# A nanobody against a bacterial transcriptional regulator

The surface this nanobody covers is mostly helical. Lysines, arginines and an aspartate lie beside a hydrophobic patch formed by a leucine and two phenylalanines. It belongs to our target, a putative transcriptional regulator from bacteria.

Target sequence: MIKCHLSRLMGERKLKIIDVARGSGVPRHMVAKLYYETAKRIDLETIDRLCRFFNCQVGDLFEYIPEKHTDKQDETNQR

Starting nanobody: QVQLVESGGGSVQPGESLRLSCQASGRSIRSFYMAWYRQAPGKQRELVARIIRESFINYGDSAWGRFTISRDNTRNTVYLQMTSLNVEDTAVYYCNGLRVDDDDDVPAEDYWGRGTQVTVSS

Predicted structure:
Amino acid sequence: MIKCHLSRLMGERKLKIIDVARGSGVPRHMVAKLYYETAKRIDLETIDRLCRFFNCQVGDLFEYIPEKHTDKQDETNQR
Amino acid sequence: QVQLVESGGGSVQPGESLRLSCQASGRSIRSFYMAWYRQAPGKQRELVARIIRESFINYGDSAWGRFTISRDNTRNTVYLQMTSLNVEDTAVYYCNGLRVDDDDDVPAEDYWGRGTQVTVSS
């Protein structure tokens, strides 16, 4: 899966959704979708604007987490 | 109402440093987004640096690594420390203050200084 770290980046900097929307030019509803992790698609321009705003790389914003099919099965047994 | 007055502009040679100051009056700037913009002849105004909320700093592409924005809330003043200046940094530099409410329905209050000229030439 792809993990979006927008909420963490914002929390570390004490920023609200309105601050990111105003400062990056990304529409507030899109910032909210990324914050609450409900977005399924993202434009490269949105990624560019966010990276410019945070002065970060794409990899600071998004992280690939490999599927844990084996770990999920084992975690269910550990409960 | 907020009034912003820039100072510290002038003529310098390439490689030199310059510190701009923006004195605010009328209201504390502690809660404002404070920024420096610049406009060179024939170009559009561009962001140099901005402080959002308490301490988050957002730099424009041209300022990266050479310019530092800072704020002194006790003096109600914002600074721009510019180093390693070159001729492409020649522009009028503007102080900007934006008061933003967390409620989107409340209009933001936008304030601009009159600008200070920075000239870098041999």

Nothing here is measured: the structures and effects on binding are a structure prediction model's presumably reasonable guesses. Numbering runs sequentially along each chain and follows no antibody scheme.

At the start, the binder's CDR2 covers target L15, F53 and F54, and meets CDR1 at target D19. CDR3 reaches target K16, R22 and R28, while the framework touches target R52 and N55.

## Mutant 1

We begin with Y33→W in CDR1, plus D104→E and D105→Y in CDR3. Binder Y33 rests against target D19 and hydrogen-bonds to it, binder D104 forms a salt bridge with target R28, and binder D105 has no lasting contact. Evaluated together, the mutations help predicted binding, and all three are carried forward.

Binder W33 gives up the hydrogen bond but spreads across target D19, R22 and G23. Binder E104 keeps the salt bridge, Y105 finds no steady partner, and V100 picks up target I18. The broader indole ring is the likeliest source of the gain, though it is not tested alone.

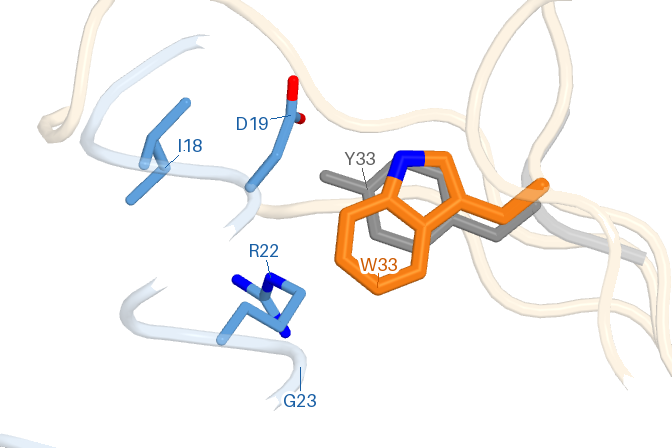
Y33→W beside target I18, D19, R22 and G23, with the old side chain gray, the new one orange and the target's residues blue. The close-ups each come from a single predicted structure, whose polar contacts are dashed; some don't hold up in repeat predictions, and the text doesn't count them.

## Mutant 2

Next come R50→T, R53→N and D102→W. Binder R50 hydrogen-bonds to the backbone of target G23. Binder R53 forms a salt bridge with target D19, close to the like charge of target K16, which pairs with binder D102. As far as predicted binding goes, this set is strongly detrimental, and it is dropped.

The mutant cannot be placed reliably, so there are no new contacts to read. Removing two salt bridges and a hydrogen bond at once is a plausible cause.

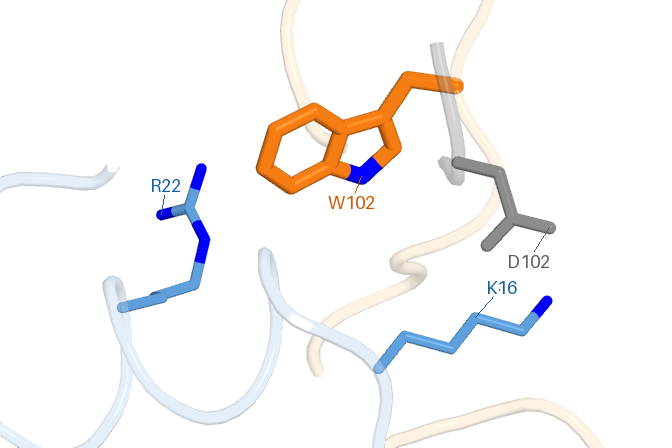
D102→W near target K16 and R22, with the mutant laid onto the earlier design's pose.

## Mutant 3

R50→I and N58→F replace binder residues that hydrogen-bond to the target backbone at G23 and F53, respectively, while D102→N neutralizes the partner of target K16. With these in place, the target is predicted to be engaged far worse than by the best design so far.

The binding geometry becomes uncertain. Hydrophobic side chains cannot satisfy backbone polar groups, and an amide offers lysine no countercharge, so any of the three could contribute.

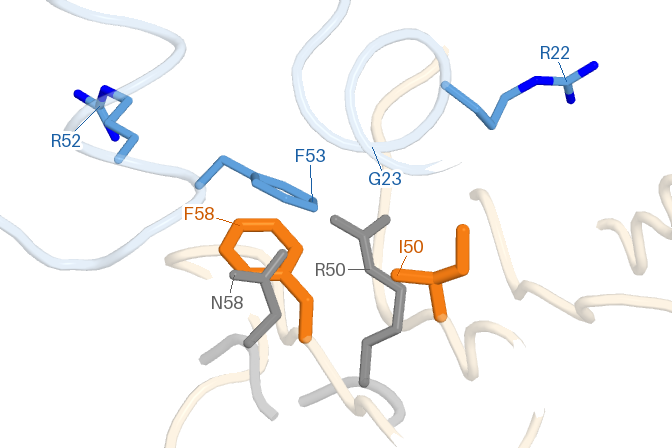
N58→F and R50→I beside target R22, G23, R52 and F53.

## Mutant 4

R53→T replaces the arginine paired with target D19, V100→T adds a hydroxyl where valine touches target I18, and E104→D shortens the acid facing target R28. In the computed evaluation, the combination hurts binding badly.

No dependable arrangement emerges. Aspartate at binder position 104 already reaches target R28 in the starting design, so I would look first at the missing arginine or the more polar residue at position 100.

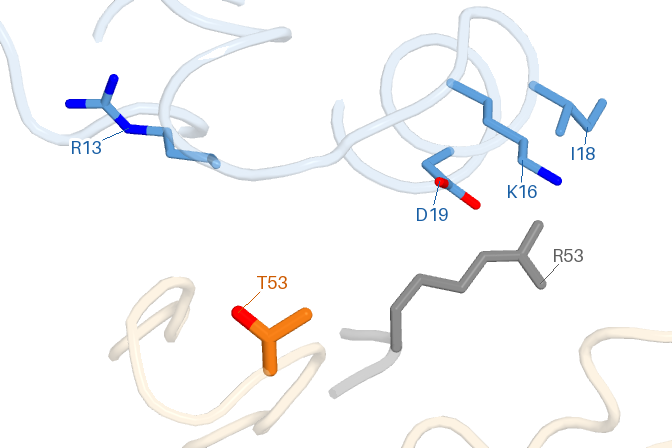
R53→T overlaid on the earlier pose, with target R13, K16, I18 and D19.

## Mutant 5

R50→N, R53→L and D102→N alter the binder's hydrogen bond to target G23 and its salt bridges to target D19 and K16. For modelled binding, the trio is highly detrimental.

Again the nanobody has no well-defined position. Leucine preserves some of arginine's aliphatic bulk, and asparagine preserves aspartate's shape, which hints that the charges matter. Their separate roles remain unresolved.

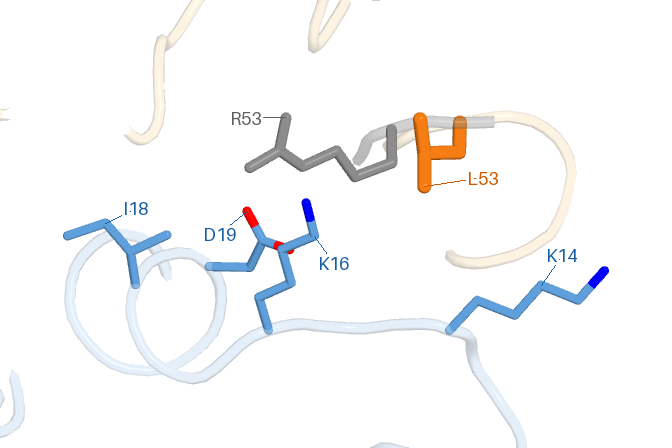
R53→L superimposed on the earlier pose, among target K14, K16, I18 and D19.

## Mutant 6

This mutant combines R53→M, F56→L and A108→G. Binder R53 pairs with target D19, binder F56 nestles among target R13, L15, F53 and F54, and binder A108 grazes target R22. With these mutations, the nanobody is expected to engage the target much less well than the best design so far.

The complex is too uncertain to inspect. Methionine cannot make the salt bridge, and leucine may fill the hydrophobic patch less completely than a flat ring does.

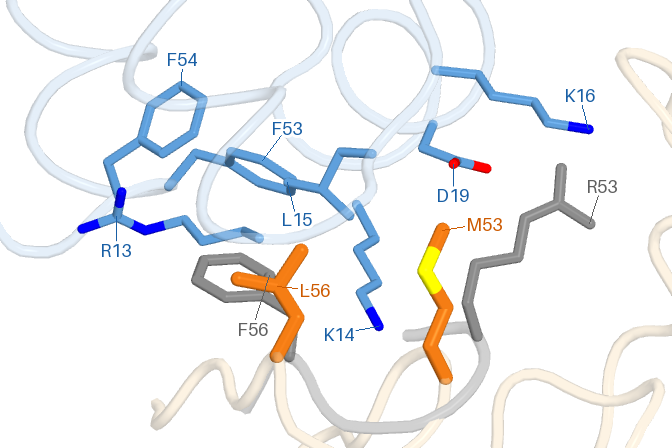
F56→L and R53→M laid onto the earlier pose, near target R13, L15, D19, F53 and F54.

## Mutant 7

W33→Y shrinks the ring lying over target D19, R22 and G23. With it come F56→I, on the hydrophobic patch, and A108→P, at the fringe of target R22. Assessed as a group, they hurt predicted binding.

There is no trustworthy pose, even with binder R53 retained. Reduced aromatic surface at two sites could explain that, although the proline's effect cannot be separated out.

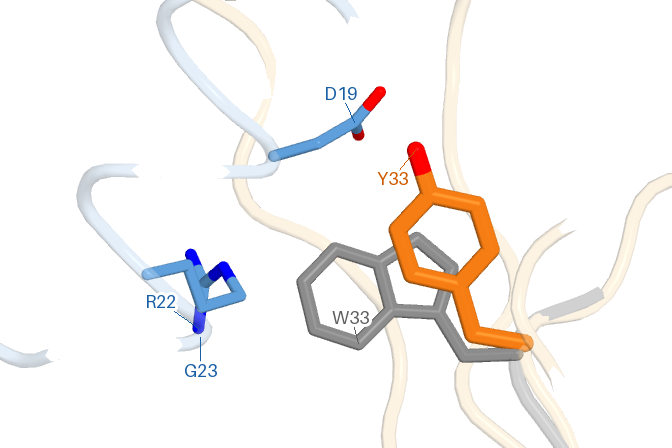
W33→Y overlaid on the earlier pose, against target D19, R22 and G23.

## Mutant 8

R53→Y puts a phenol in place of the charge that pairs with target D19, and F56→M puts a flexible chain in place of the ring touching target R13, L15, F53 and F54. Where computed binding is concerned, the pair is detrimental.

The mutant's placement is unreliable. Presumably tyrosine is a poor substitute for the ion pair, methionine is a poor substitute for the rigid ring, or both.

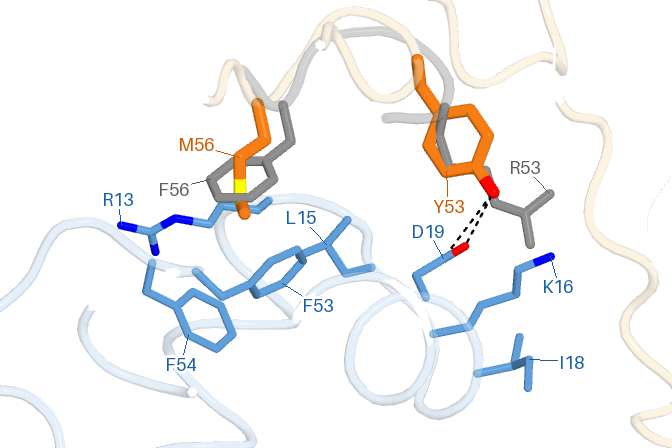
F56→M and R53→Y among target R13, L15, K16, D19, F53 and F54.

## Mutant 9

E104→M comes alone, changing a CDR3 glutamate that lies along target R28 and forms a salt bridge with it. With methionine in place, the target is predicted to be engaged about as well as by the best design so far, which remains mutant 1.

Binder M104 still leans on target R28, without the charge pairing. That bridge probably adds little, as is common when water competes for both charges.

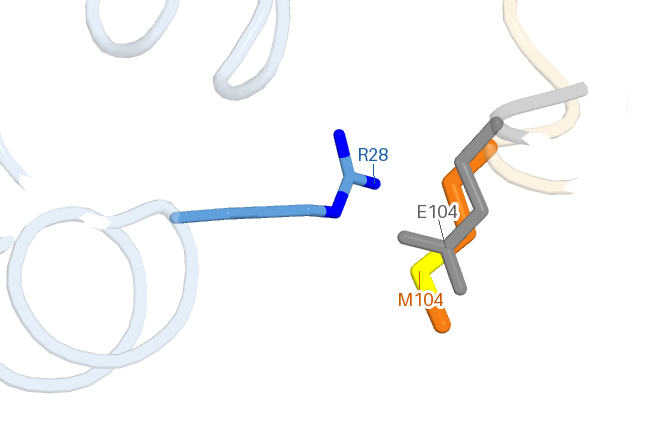
E104→M next to target R28.

## Mutant 10

N58→Q lengthens a CDR2 amide by one methylene. The asparagine touches target F53 and hydrogen-bonds to its backbone. Evaluated alone, this mutation greatly helps predicted binding, and the mutant becomes the best design so far.

Binder Q58 makes the same contacts, so the local picture does not explain the gain. Elsewhere, binder W33 gains a hydrogen bond to target D19 and binder V100 meets target R22, while binder R50 loses its bond to target G23 and binder W64 leaves target N55. Perhaps the extra reach lets the whole nanobody settle more favorably.

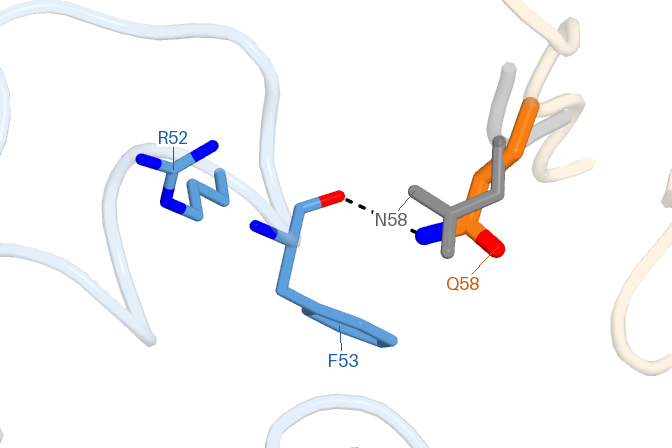
N58→Q beside target R52 and F53.

## Mutant 11

R30→S accompanies two reversions, W33→Y and Y105→D. Of these binder residues, only W33 makes steady contact, covering target D19, R22 and G23 and hydrogen-bonding to the aspartate. In terms of predicted binding, the set is severely detrimental.

Binder Y33 holds on to target D19 alone, and S30 and D105 have no steady partners. Binder F56 also loses target F54, and binder Q58 loses its backbone hydrogen bond. Taken with mutant 1, this suggests that tryptophan helps seat the interface, although position 105 changes in both.

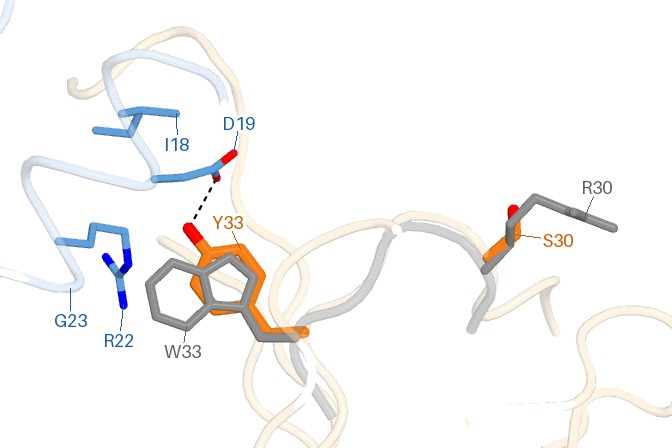
W33→Y and R30→S, with target I18, D19, R22 and G23.

## Mutant 12

S55→E in CDR2 and A108→P in CDR3 change small residues that only brush target R13 and R22, respectively. With both in place, the modelled target is engaged better than by the best design so far, and both are kept.

Binder E55 lies against target K14 and takes over the salt bridge from binder E54, which now simply rests on that lysine. Binder P108 sits against target R22 and may stiffen its loop. Either mutation could supply the gain, and proline now looks a less likely culprit in mutant 7.

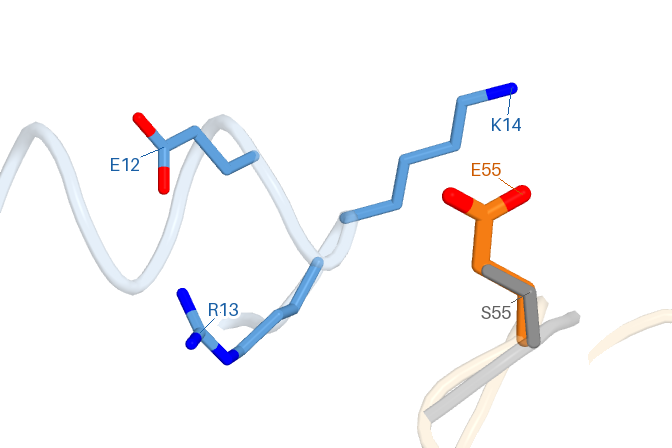
S55→E near target E12, R13 and K14.

## Mutant 13

V100→N swaps a CDR3 valine, which contacts target I18 and R22, for an amide. When binding is computed, this single mutation hurts it sharply.

Binder N100 hydrogen-bonds to target R22, but the valine's packing is gone. Binder R53 no longer sits close to target K16, yet that apparent relief does not compensate. The target's isoleucine and the aliphatic stem of its arginine seem to need a nonpolar partner.

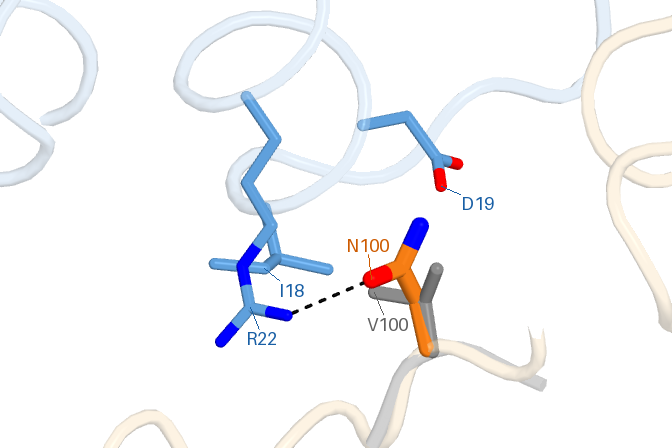
V100→N beside target I18, D19 and R22.

## Mutant 14

F56→Y adds a hydroxyl to the ring lying among target R13, L15, F53 and F54, while D101→Y replaces a residue that scarcely reaches target I18. As far as predicted binding goes, the pair is roughly neutral, and neither is kept.

Binder Y56 preserves the packing and adds hydrogen bonds to the backbone of target F53 and F54, while binder Y101 stays peripheral. The new bonds may only repay the cost of stripping water from the hydroxyl.

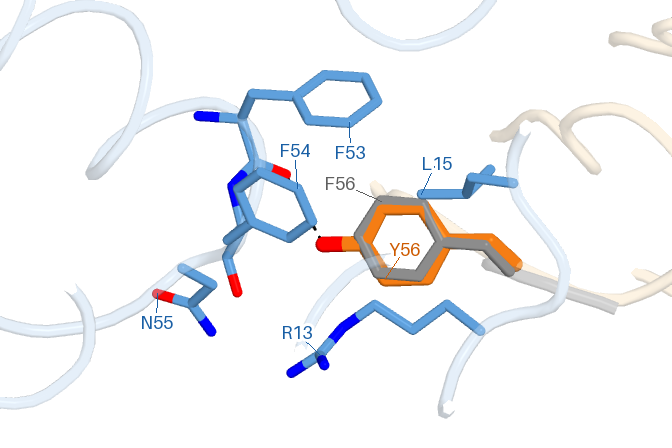
F56→Y among target R13, L15, F53, F54 and N55.

## Mutant 15

I52→L moves the branch in a side chain touching target L15, D19 and F53, and F56→Q replaces the neighboring ring on the hydrophobic patch. With these two, predicted engagement is far poorer than for the best design so far.

No convincing bound arrangement appears. A polar amide probably suits the patch badly, though leucine's different shape may contribute too.

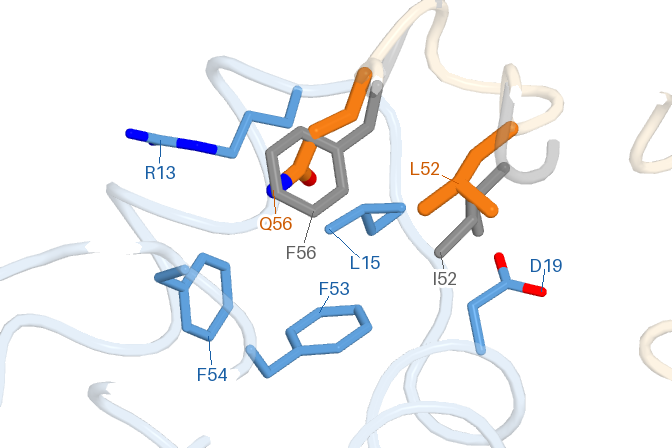
F56→Q and I52→L superimposed on the earlier pose, with target R13, L15, D19, F53 and F54.

## Mutant 16

F56→L, Q58→F and D102→W replace the binder's ring on the hydrophobic patch, its amide bonded to the backbone of target F53, and its acid paired with target K16. Evaluated jointly, they do great harm to predicted binding.

The pose is too doubtful to give contacts. Each mutation removes chemistry matched to its site, so the damage may be shared.

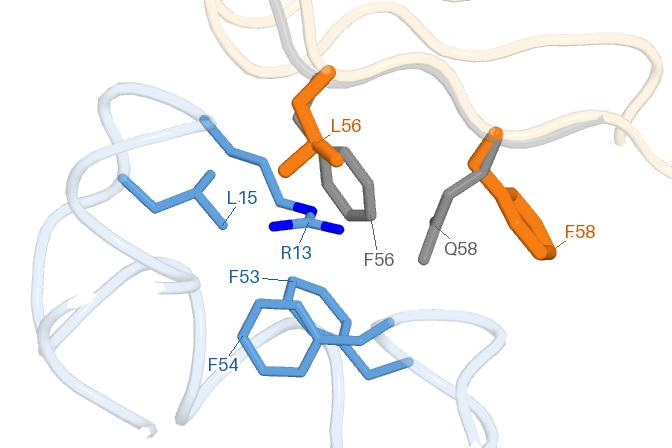
F56→L and Q58→F laid onto the earlier pose, near target R13, L15, F53 and F54.

## The final design and what this target wants

The best design overall is mutant 12, carrying Y33→W, S55→E, N58→Q, D104→E, D105→Y and A108→P. It is predicted to bind far better than the start, and its interface is modelled with confidence.

Final sequence: QVQLVESGGGSVQPGESLRLSCQASGRSIRSFWMAWYRQAPGKQRELVARIIREEFIQYGDSAWGRFTISRDNTRNTVYLQMTSLNVEDTAVYYCNGLRVDDDEYVPPEDYWGRGTQVTVSS

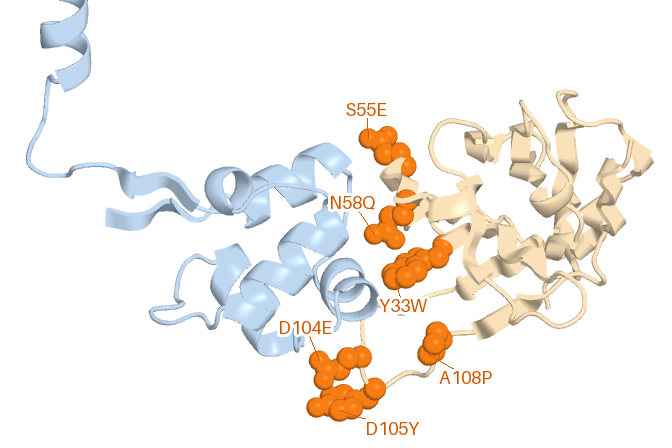
The whole final complex, with the target pale blue, the binder pale orange and side chains that differ from the start as orange spheres.

The predictions most directly favor glutamine at binder position 58, bonding to the backbone of target F53, and nonpolar valine at binder position 100, against target I18 and R22. Single mutations support both.

Combined mutations point to tryptophan at binder position 33, spanning target D19, R22 and G23, and to phenylalanine or tyrosine at binder position 56, sharing the hydrophobic patch with binder I52. Around this core, the predictions favor complementary charges: binder R53 for target D19, binder E55 for target K14, and binder D102 for target K16. Binder P108 fits against target R22, while binder position 104 accepts either glutamate or methionine.

The changes to avoid, by these predictions, are a polar amide at binder position 100, a smaller ring at 33, a nonaromatic residue at 56 and phenylalanine at 58. Replacing binder R50, R53 or D102 also looks risky, although none is changed alone, and R50 has no steady contact in the final model.